The binder covered a largely helical face of FliS, the flagellar secretion chaperone from Thermotogota, where a band of aromatic and aliphatic side chains was bordered by acidic residues and a few lysines. The 80-residue minibinder met this surface mainly through its second and third helices. All structures and binding effects here were predicted by a model, and experiments might show otherwise.

Target sequence: MYNKPNSNPYFENSVNTASPAKLIELLYQNSIERLNKSIKSIENNNLQEANKQIIRVEDIIMELNISLNLEKGGEVAKNLRSLYNFMYAKLLEANTKKDIGILNEVKELLEDLLETWKEVRKKEVKTSRELNAKTLDPKFDLQY

Starting binder sequence: MSEEEIYEILAEAVRELEPDIRRLGIEEPYERLVRTLARDARKIASRDNYDDEQTRKLALSFANGAKAFLSELIEILKEQ

Step 1 introduced Thr36→Asn in binder helix 2, and the variant ranked far higher than the start. Both side chains rested against target Asp112. Elsewhere, binder Arg32 gained a salt bridge to target Glu115, while binder Ser61 lost a backbone hydrogen bond to target Leu83. These shifts did not clearly explain so large a gain. The variant became the working design.

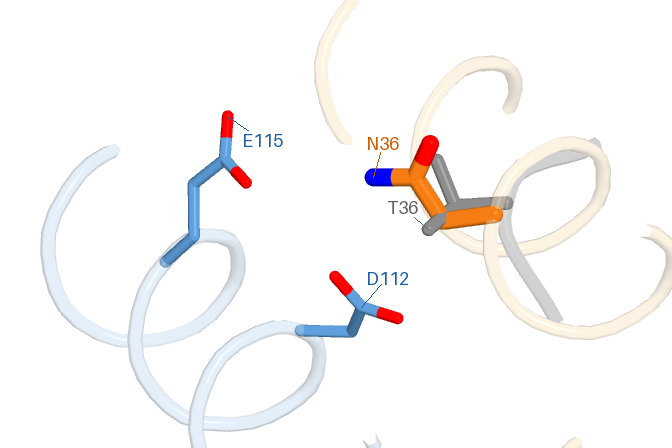
Thr36→Asn beside target Asp112 and Glu115, with the old side chain in gray, the new one in orange and target residues in blue. Dashes in these pictures mark polar contacts in a single prediction; the text follows the consensus of the predictions, so the two can differ.

In step 2, Leu58→Lys/Phe69→Leu in helix 3 ranked far lower than the working design. Leu58 had lain against target Phe86, and Phe69 against target Tyr28, Leu113, Thr116 and Trp117. The variant could not be placed reliably on FliS. A charge beside Phe86 may have been costly, but the mutations were not separated.

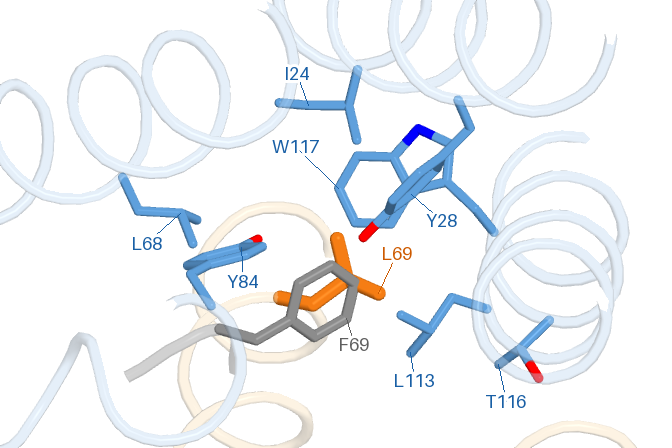
Phe69→Leu among target residues including Tyr28, Leu113, Thr116 and Trp117.

Step 3, Leu58→Phe, was predicted to bind much worse. The ring still met target Phe86, but binder Ser61 lost its hydrogen bond to the backbone of target Ser82, and binder Phe69 parted from target Thr116. The extra bulk may have displaced helix 3.

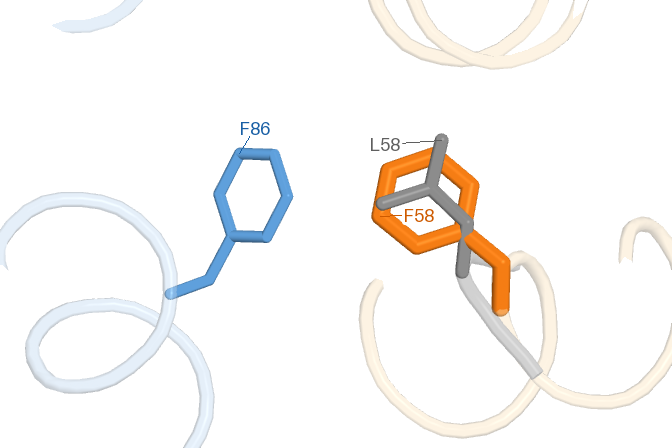
Leu58→Phe next to target Phe86.

Glu72→Ile in helix 3, step 4, left the ranking essentially unchanged and was not kept. Isoleucine retained the contact with target Leu68 and also reached target Val76 and Trp117, yet the wider nonpolar contact brought no evident benefit.

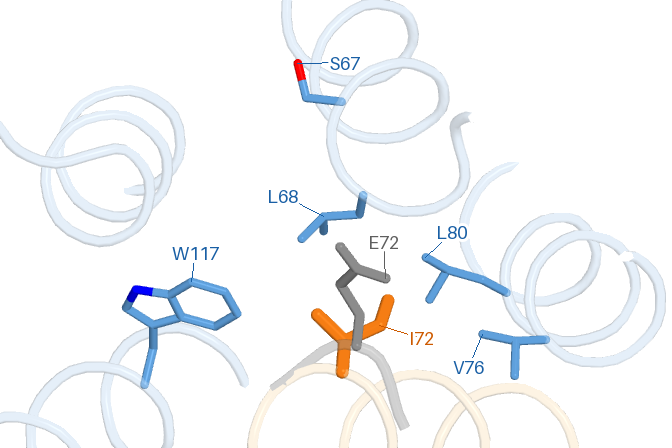
Glu72→Ile with target Ser67, Leu68, Val76, Leu80 and Trp117.

Step 5 combined Ile26→Leu/Gly65→Thr and greatly underperformed in silico. Ile26 in helix 2 had contacted target Val120, and the backbone of Gly65 in helix 3 had hydrogen-bonded to target Ser82. No dependable arrangement of the complex emerged. So close an approach may leave no room for threonine, although either mutation could have been responsible.

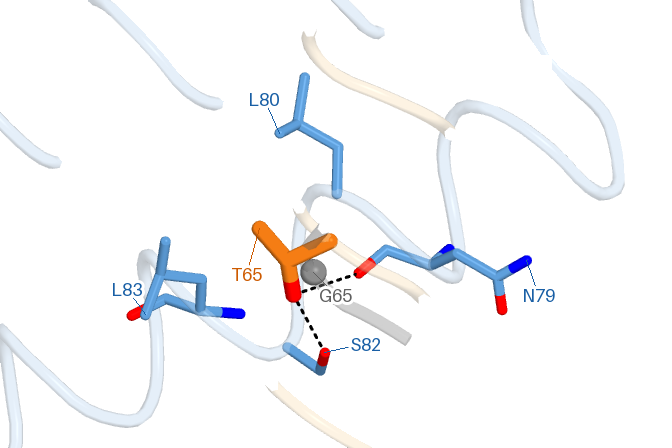
Gly65→Thr facing target Asn79, Leu80, Ser82 and Leu83.

In step 6, Pro29→Leu/Asp48→Leu was predicted to destabilize the complex severely. Early in helix 2, Pro29 had touched target Glu119, Val120 and Lys123, whereas leucine kept only Glu119. At the other end, Leu48 merely grazed target Lys90, with which aspartate had formed a salt bridge. Binder Ile26 and Leu33 also lost nonpolar contacts. Together these losses apparently outweighed any relief from removing a negative charge near target Glu105.

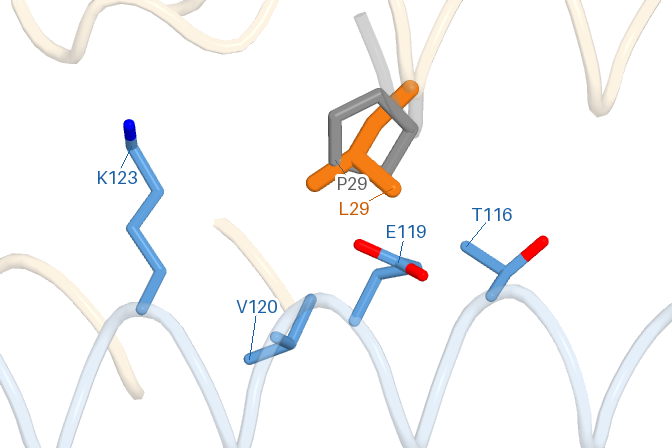
Pro29→Leu with target Thr116, Glu119, Val120 and Lys123.

Leu58→Phe/Leu73→Val, step 7, ranked far lower. Phe58 again met target Phe86, and the hydrogen bond from binder Ser61 was again lost. Further along helix 3, the shorter Val73 held target Trp117 but no longer reached Val120. Because Leu58→Phe had already fared poorly alone, the effect of valine remained uncertain.

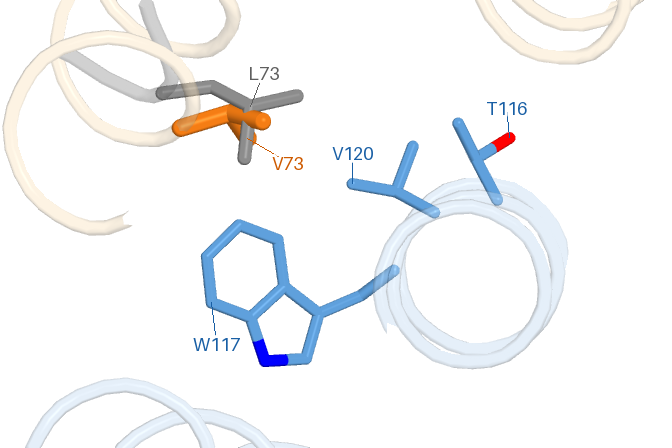
Leu73→Val near target Thr116, Trp117 and Val120.

Step 8 made Phe62→Leu in helix 3, which was predicted to bind worse. Phenylalanine had spanned target Leu83, Phe86 and Leu109, while leucine reached only Leu109. Other contacts were both gained and lost, but the simplest inference was that this hydrophobic patch needed the larger ring to fill it.

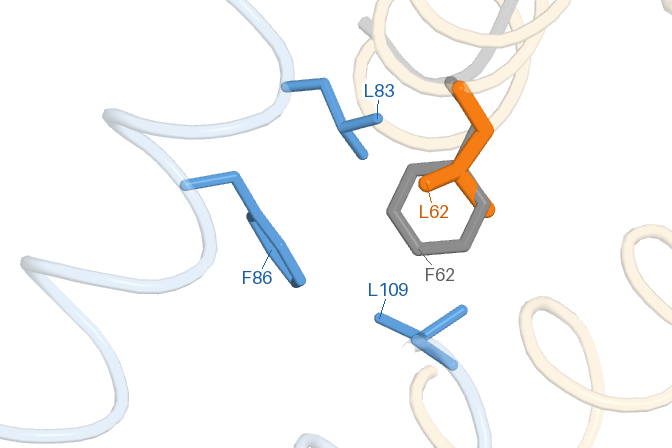
Phe62→Leu against target Leu83, Phe86 and Leu109.

With Ile44→Asn in step 9, the design underperformed in silico by a wide margin. This helix 2 position stayed against target Phe86 but lost target Glu105, and binder Asp48 traded its proximity to Glu105 for another like charge, target Glu93. A polar amide was probably a poor cover for the aromatic ring.

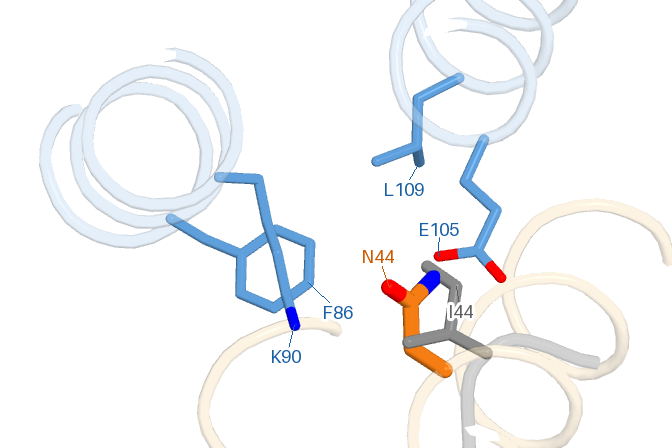
Ile44→Asn with target Phe86, Lys90, Glu105 and Leu109.

Step 10, Ser61→Ile in helix 3, was predicted to bind better. Serine's hydrogen bonds with target Ser82 gave way to glancing contacts with target Ser82, Leu83 and Phe86. Binder Ala68 settled against target Val76 and Asn79, while binder Glu72 left target Leu68 and lay against target Lys72. The gain may have reflected a reseating of the helix more than isoleucine's own light contacts. Ile61 joined Asn36 in the working design.

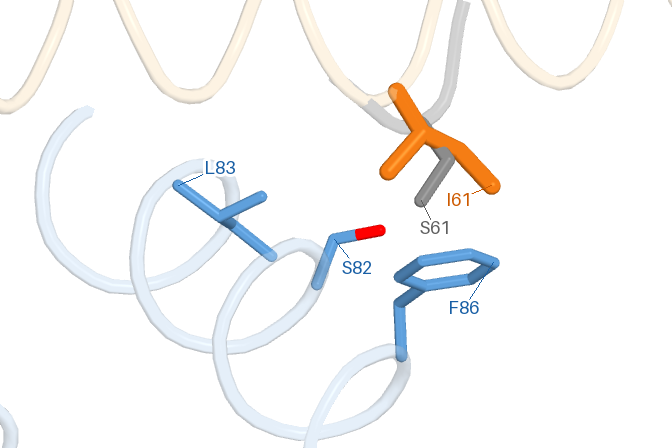
Ser61→Ile beside target Ser82, Leu83 and Phe86.

In step 11, Leu24→Phe/Glu72→Ile outperformed the working design in silico, and both mutations were carried forward. Leu24 in helix 1 had made no lasting contact, whereas phenylalanine brushed target Lys123. Ile72 gave up a salt bridge to target Lys72 but stayed against that residue and Val76, adding target Leu68 and Trp117. Since Glu72→Ile alone had been neutral in an earlier background, the gain could not be assigned to either mutation.

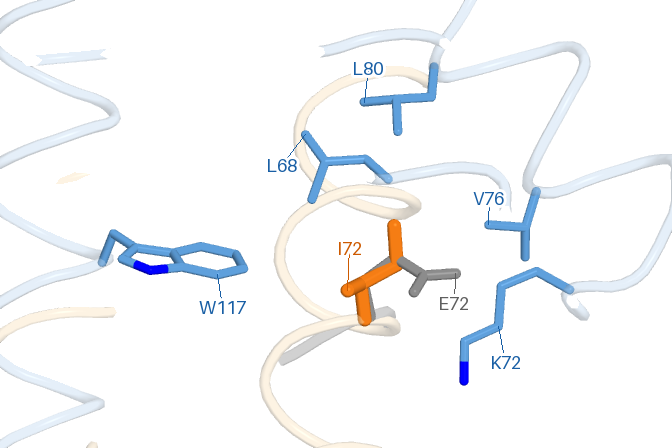
Glu72→Ile among target Leu68, Lys72, Val76, Leu80 and Trp117.

Tyr50→Gln, step 12, ranked about level and was not retained. Tyrosine, in the loop between helices 2 and 3, had only skimmed target Phe86 and Lys90, and glutamine made no persistent contact, suggesting that those touches mattered little.

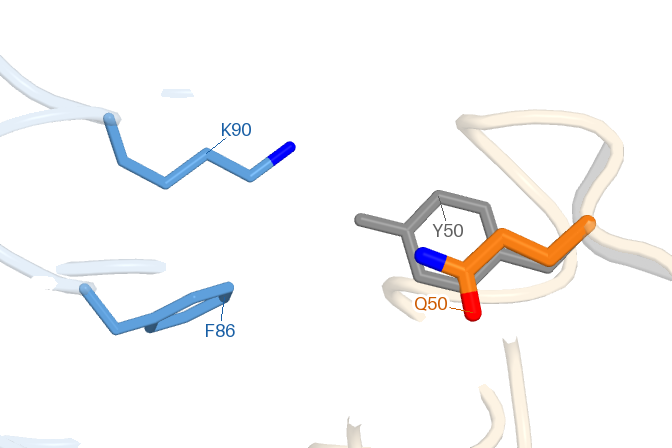
Tyr50→Gln near target Phe86 and Lys90.

Step 13 paired Pro29→Val/Leu33→Lys in helix 2 and was predicted to bind far worse. Valine preserved the contact with target Glu119. Lys33 stayed on target Thr116 and hydrogen-bonded to the backbone of Asp112, but lost leucine's contact with target Leu113. Binder Ile26 and Asn36 also came away from target Val120 and Asp112, respectively. Partial burial of the lysine was a plausible cause, though it was not tested alone.

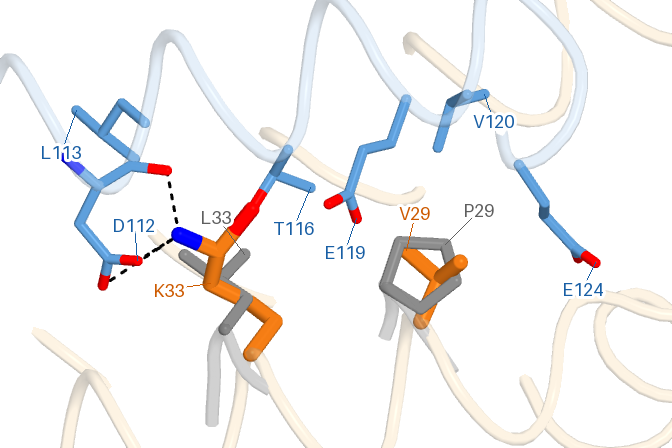
Pro29→Val/Leu33→Lys with target residues including Asp112, Leu113, Thr116 and Glu119.

Asn64→Lys in step 14 made no appreciable difference to predicted binding, so asparagine stayed. Either side chain leaned from helix 3 onto target Asn79, and the added charge found no partner.

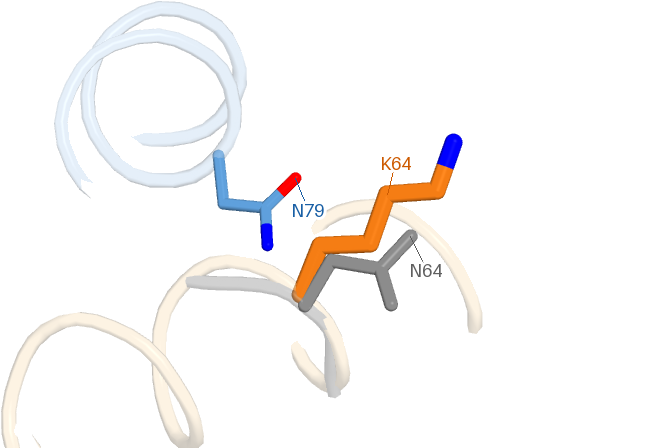
Asn64→Lys beside target Asn79.

In step 15, Lys43→Arg/Phe69→Leu ranked on a par with the working design and was set aside. Arginine maintained the salt bridge from helix 2 to target Glu108. Leu69 kept target Leu113 and Trp117 while losing Tyr28 and Thr116, and binder Gln80 gained a hydrogen bond to target Ser128. This tolerance pointed toward Lys58 as the liability in step 2, although the backgrounds differed.

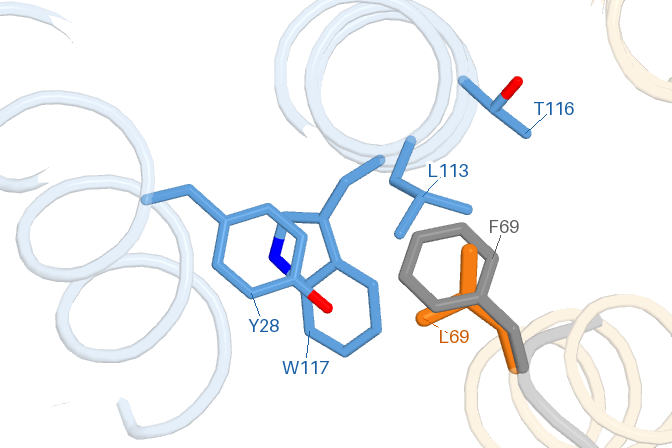
Phe69→Leu facing target Tyr28, Leu113, Thr116 and Trp117.

Step 16, Ile44→Glu, was predicted to destabilize the complex greatly. Glutamate still touched target Phe86 and formed a salt bridge with target Lys90, but it also brought a negative charge close to target Glu105. Taken with the asparagine result, this suggested a need for a nonpolar side chain that an ion pair could not offset.

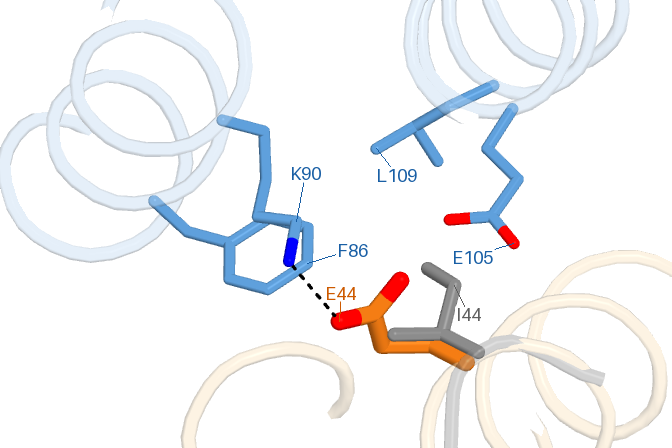
Ile44→Glu amid target Phe86, Lys90, Glu105 and Leu109.

Pro29→Glu, step 17, performed about the same in silico and was not adopted. Proline had contacted only target Glu119 in this background, and glutamate added target Val120 and a salt bridge to Lys123. Repulsion from Glu119 may have cancelled these gains.

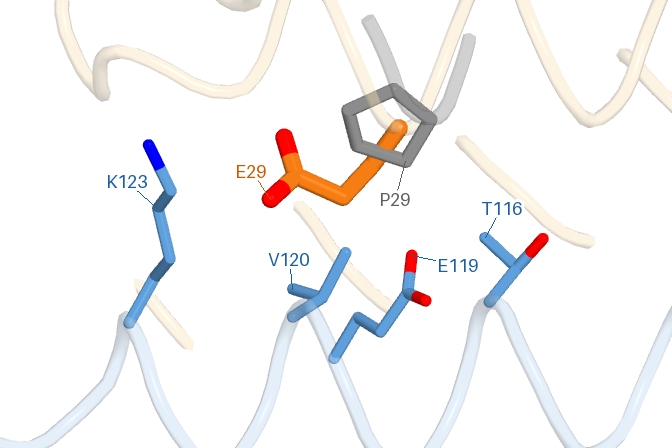
Pro29→Glu with target Thr116, Glu119, Val120 and Lys123.

In step 18, Arg32→Met/Ala68→Leu ranked much lower. On helix 2, methionine lay against target Glu115 and Thr116 but could not replace arginine's salt bridges to Glu115 and Glu119. On helix 3, alanine had fitted against target Val76, Asn79 and Leu80, whereas leucine kept only Leu80 and neighboring contacts rearranged. Lost charge pairing, crowding or both could have been responsible.

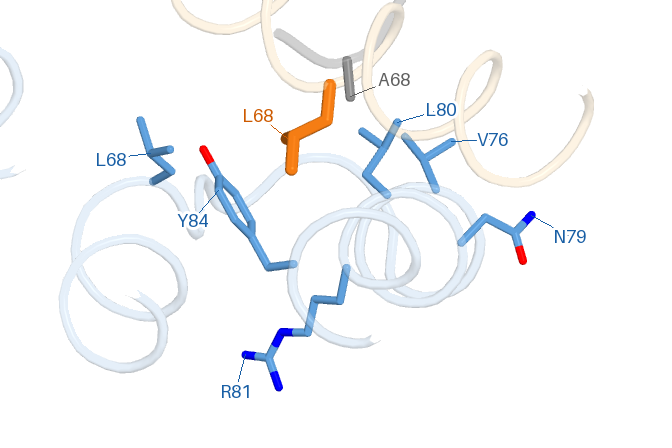
Ala68→Leu near target residues including Val76, Asn79 and Leu80.

Step 19, Glu28→Gly in helix 2, left predicted binding much as it was and was not kept. Neither residue made sustained contact with FliS, consistent with a position outside the interface.

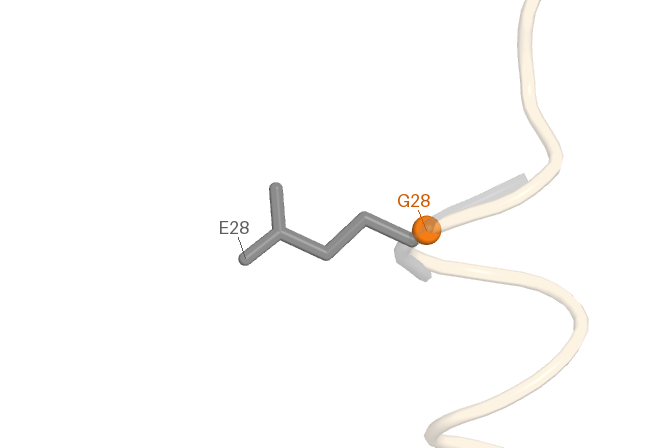
Glu28→Gly, with no target residue near enough to be drawn.

The best design overall was the one from step 11, which carried Leu24→Phe/Thr36→Asn/Ser61→Ile/Glu72→Ile. It ranked far higher than the start, and its interface was predicted with confidence.

Final binder sequence: MSEEEIYEILAEAVRELEPDIRRFGIEEPYERLVRNLARDARKIASRDNYDDEQTRKLALIFANGAKAFLSILIEILKEQ

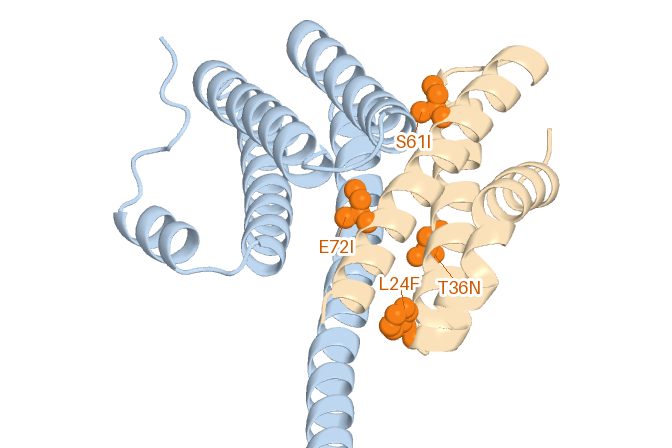
The whole final complex, with FliS in pale blue, the binder in pale orange and side chains that differ from the start as orange spheres.

Overall, the predictions favored closely fitted nonpolar side chains around target Phe86, supplied by binder Ile44, Leu58 and Phe62, with Ile61 at the margin. Binder Phe69, Ile72, Leu73 and Ile76 covered target Trp117, where leucine at 69 appeared tolerable, and binder Ile26 and Leu33 extended the nonpolar contact to target Val120 and Leu113. Along the acidic border, the predictions preferred asparagine to threonine at binder position 36, where it hydrogen-bonded to target Asp112 in the best design. Binder Arg32, Arg39, Lys43 and Arg47 paired with target carboxylates, and binder Asp48 with target Lys90. Binder positions 28, 29, 50 and 64 each accepted a substitution without gain.

The clearest things to avoid, according to the predictions, were a polar or acidic residue at binder position 44, an aromatic ring at 58 and a smaller side chain at 62. Combined mutations argued more tentatively against lysine at 33 or 58, added bulk at Gly65 or Ala68, and removal of the salt bridges made by Arg32 and Asp48.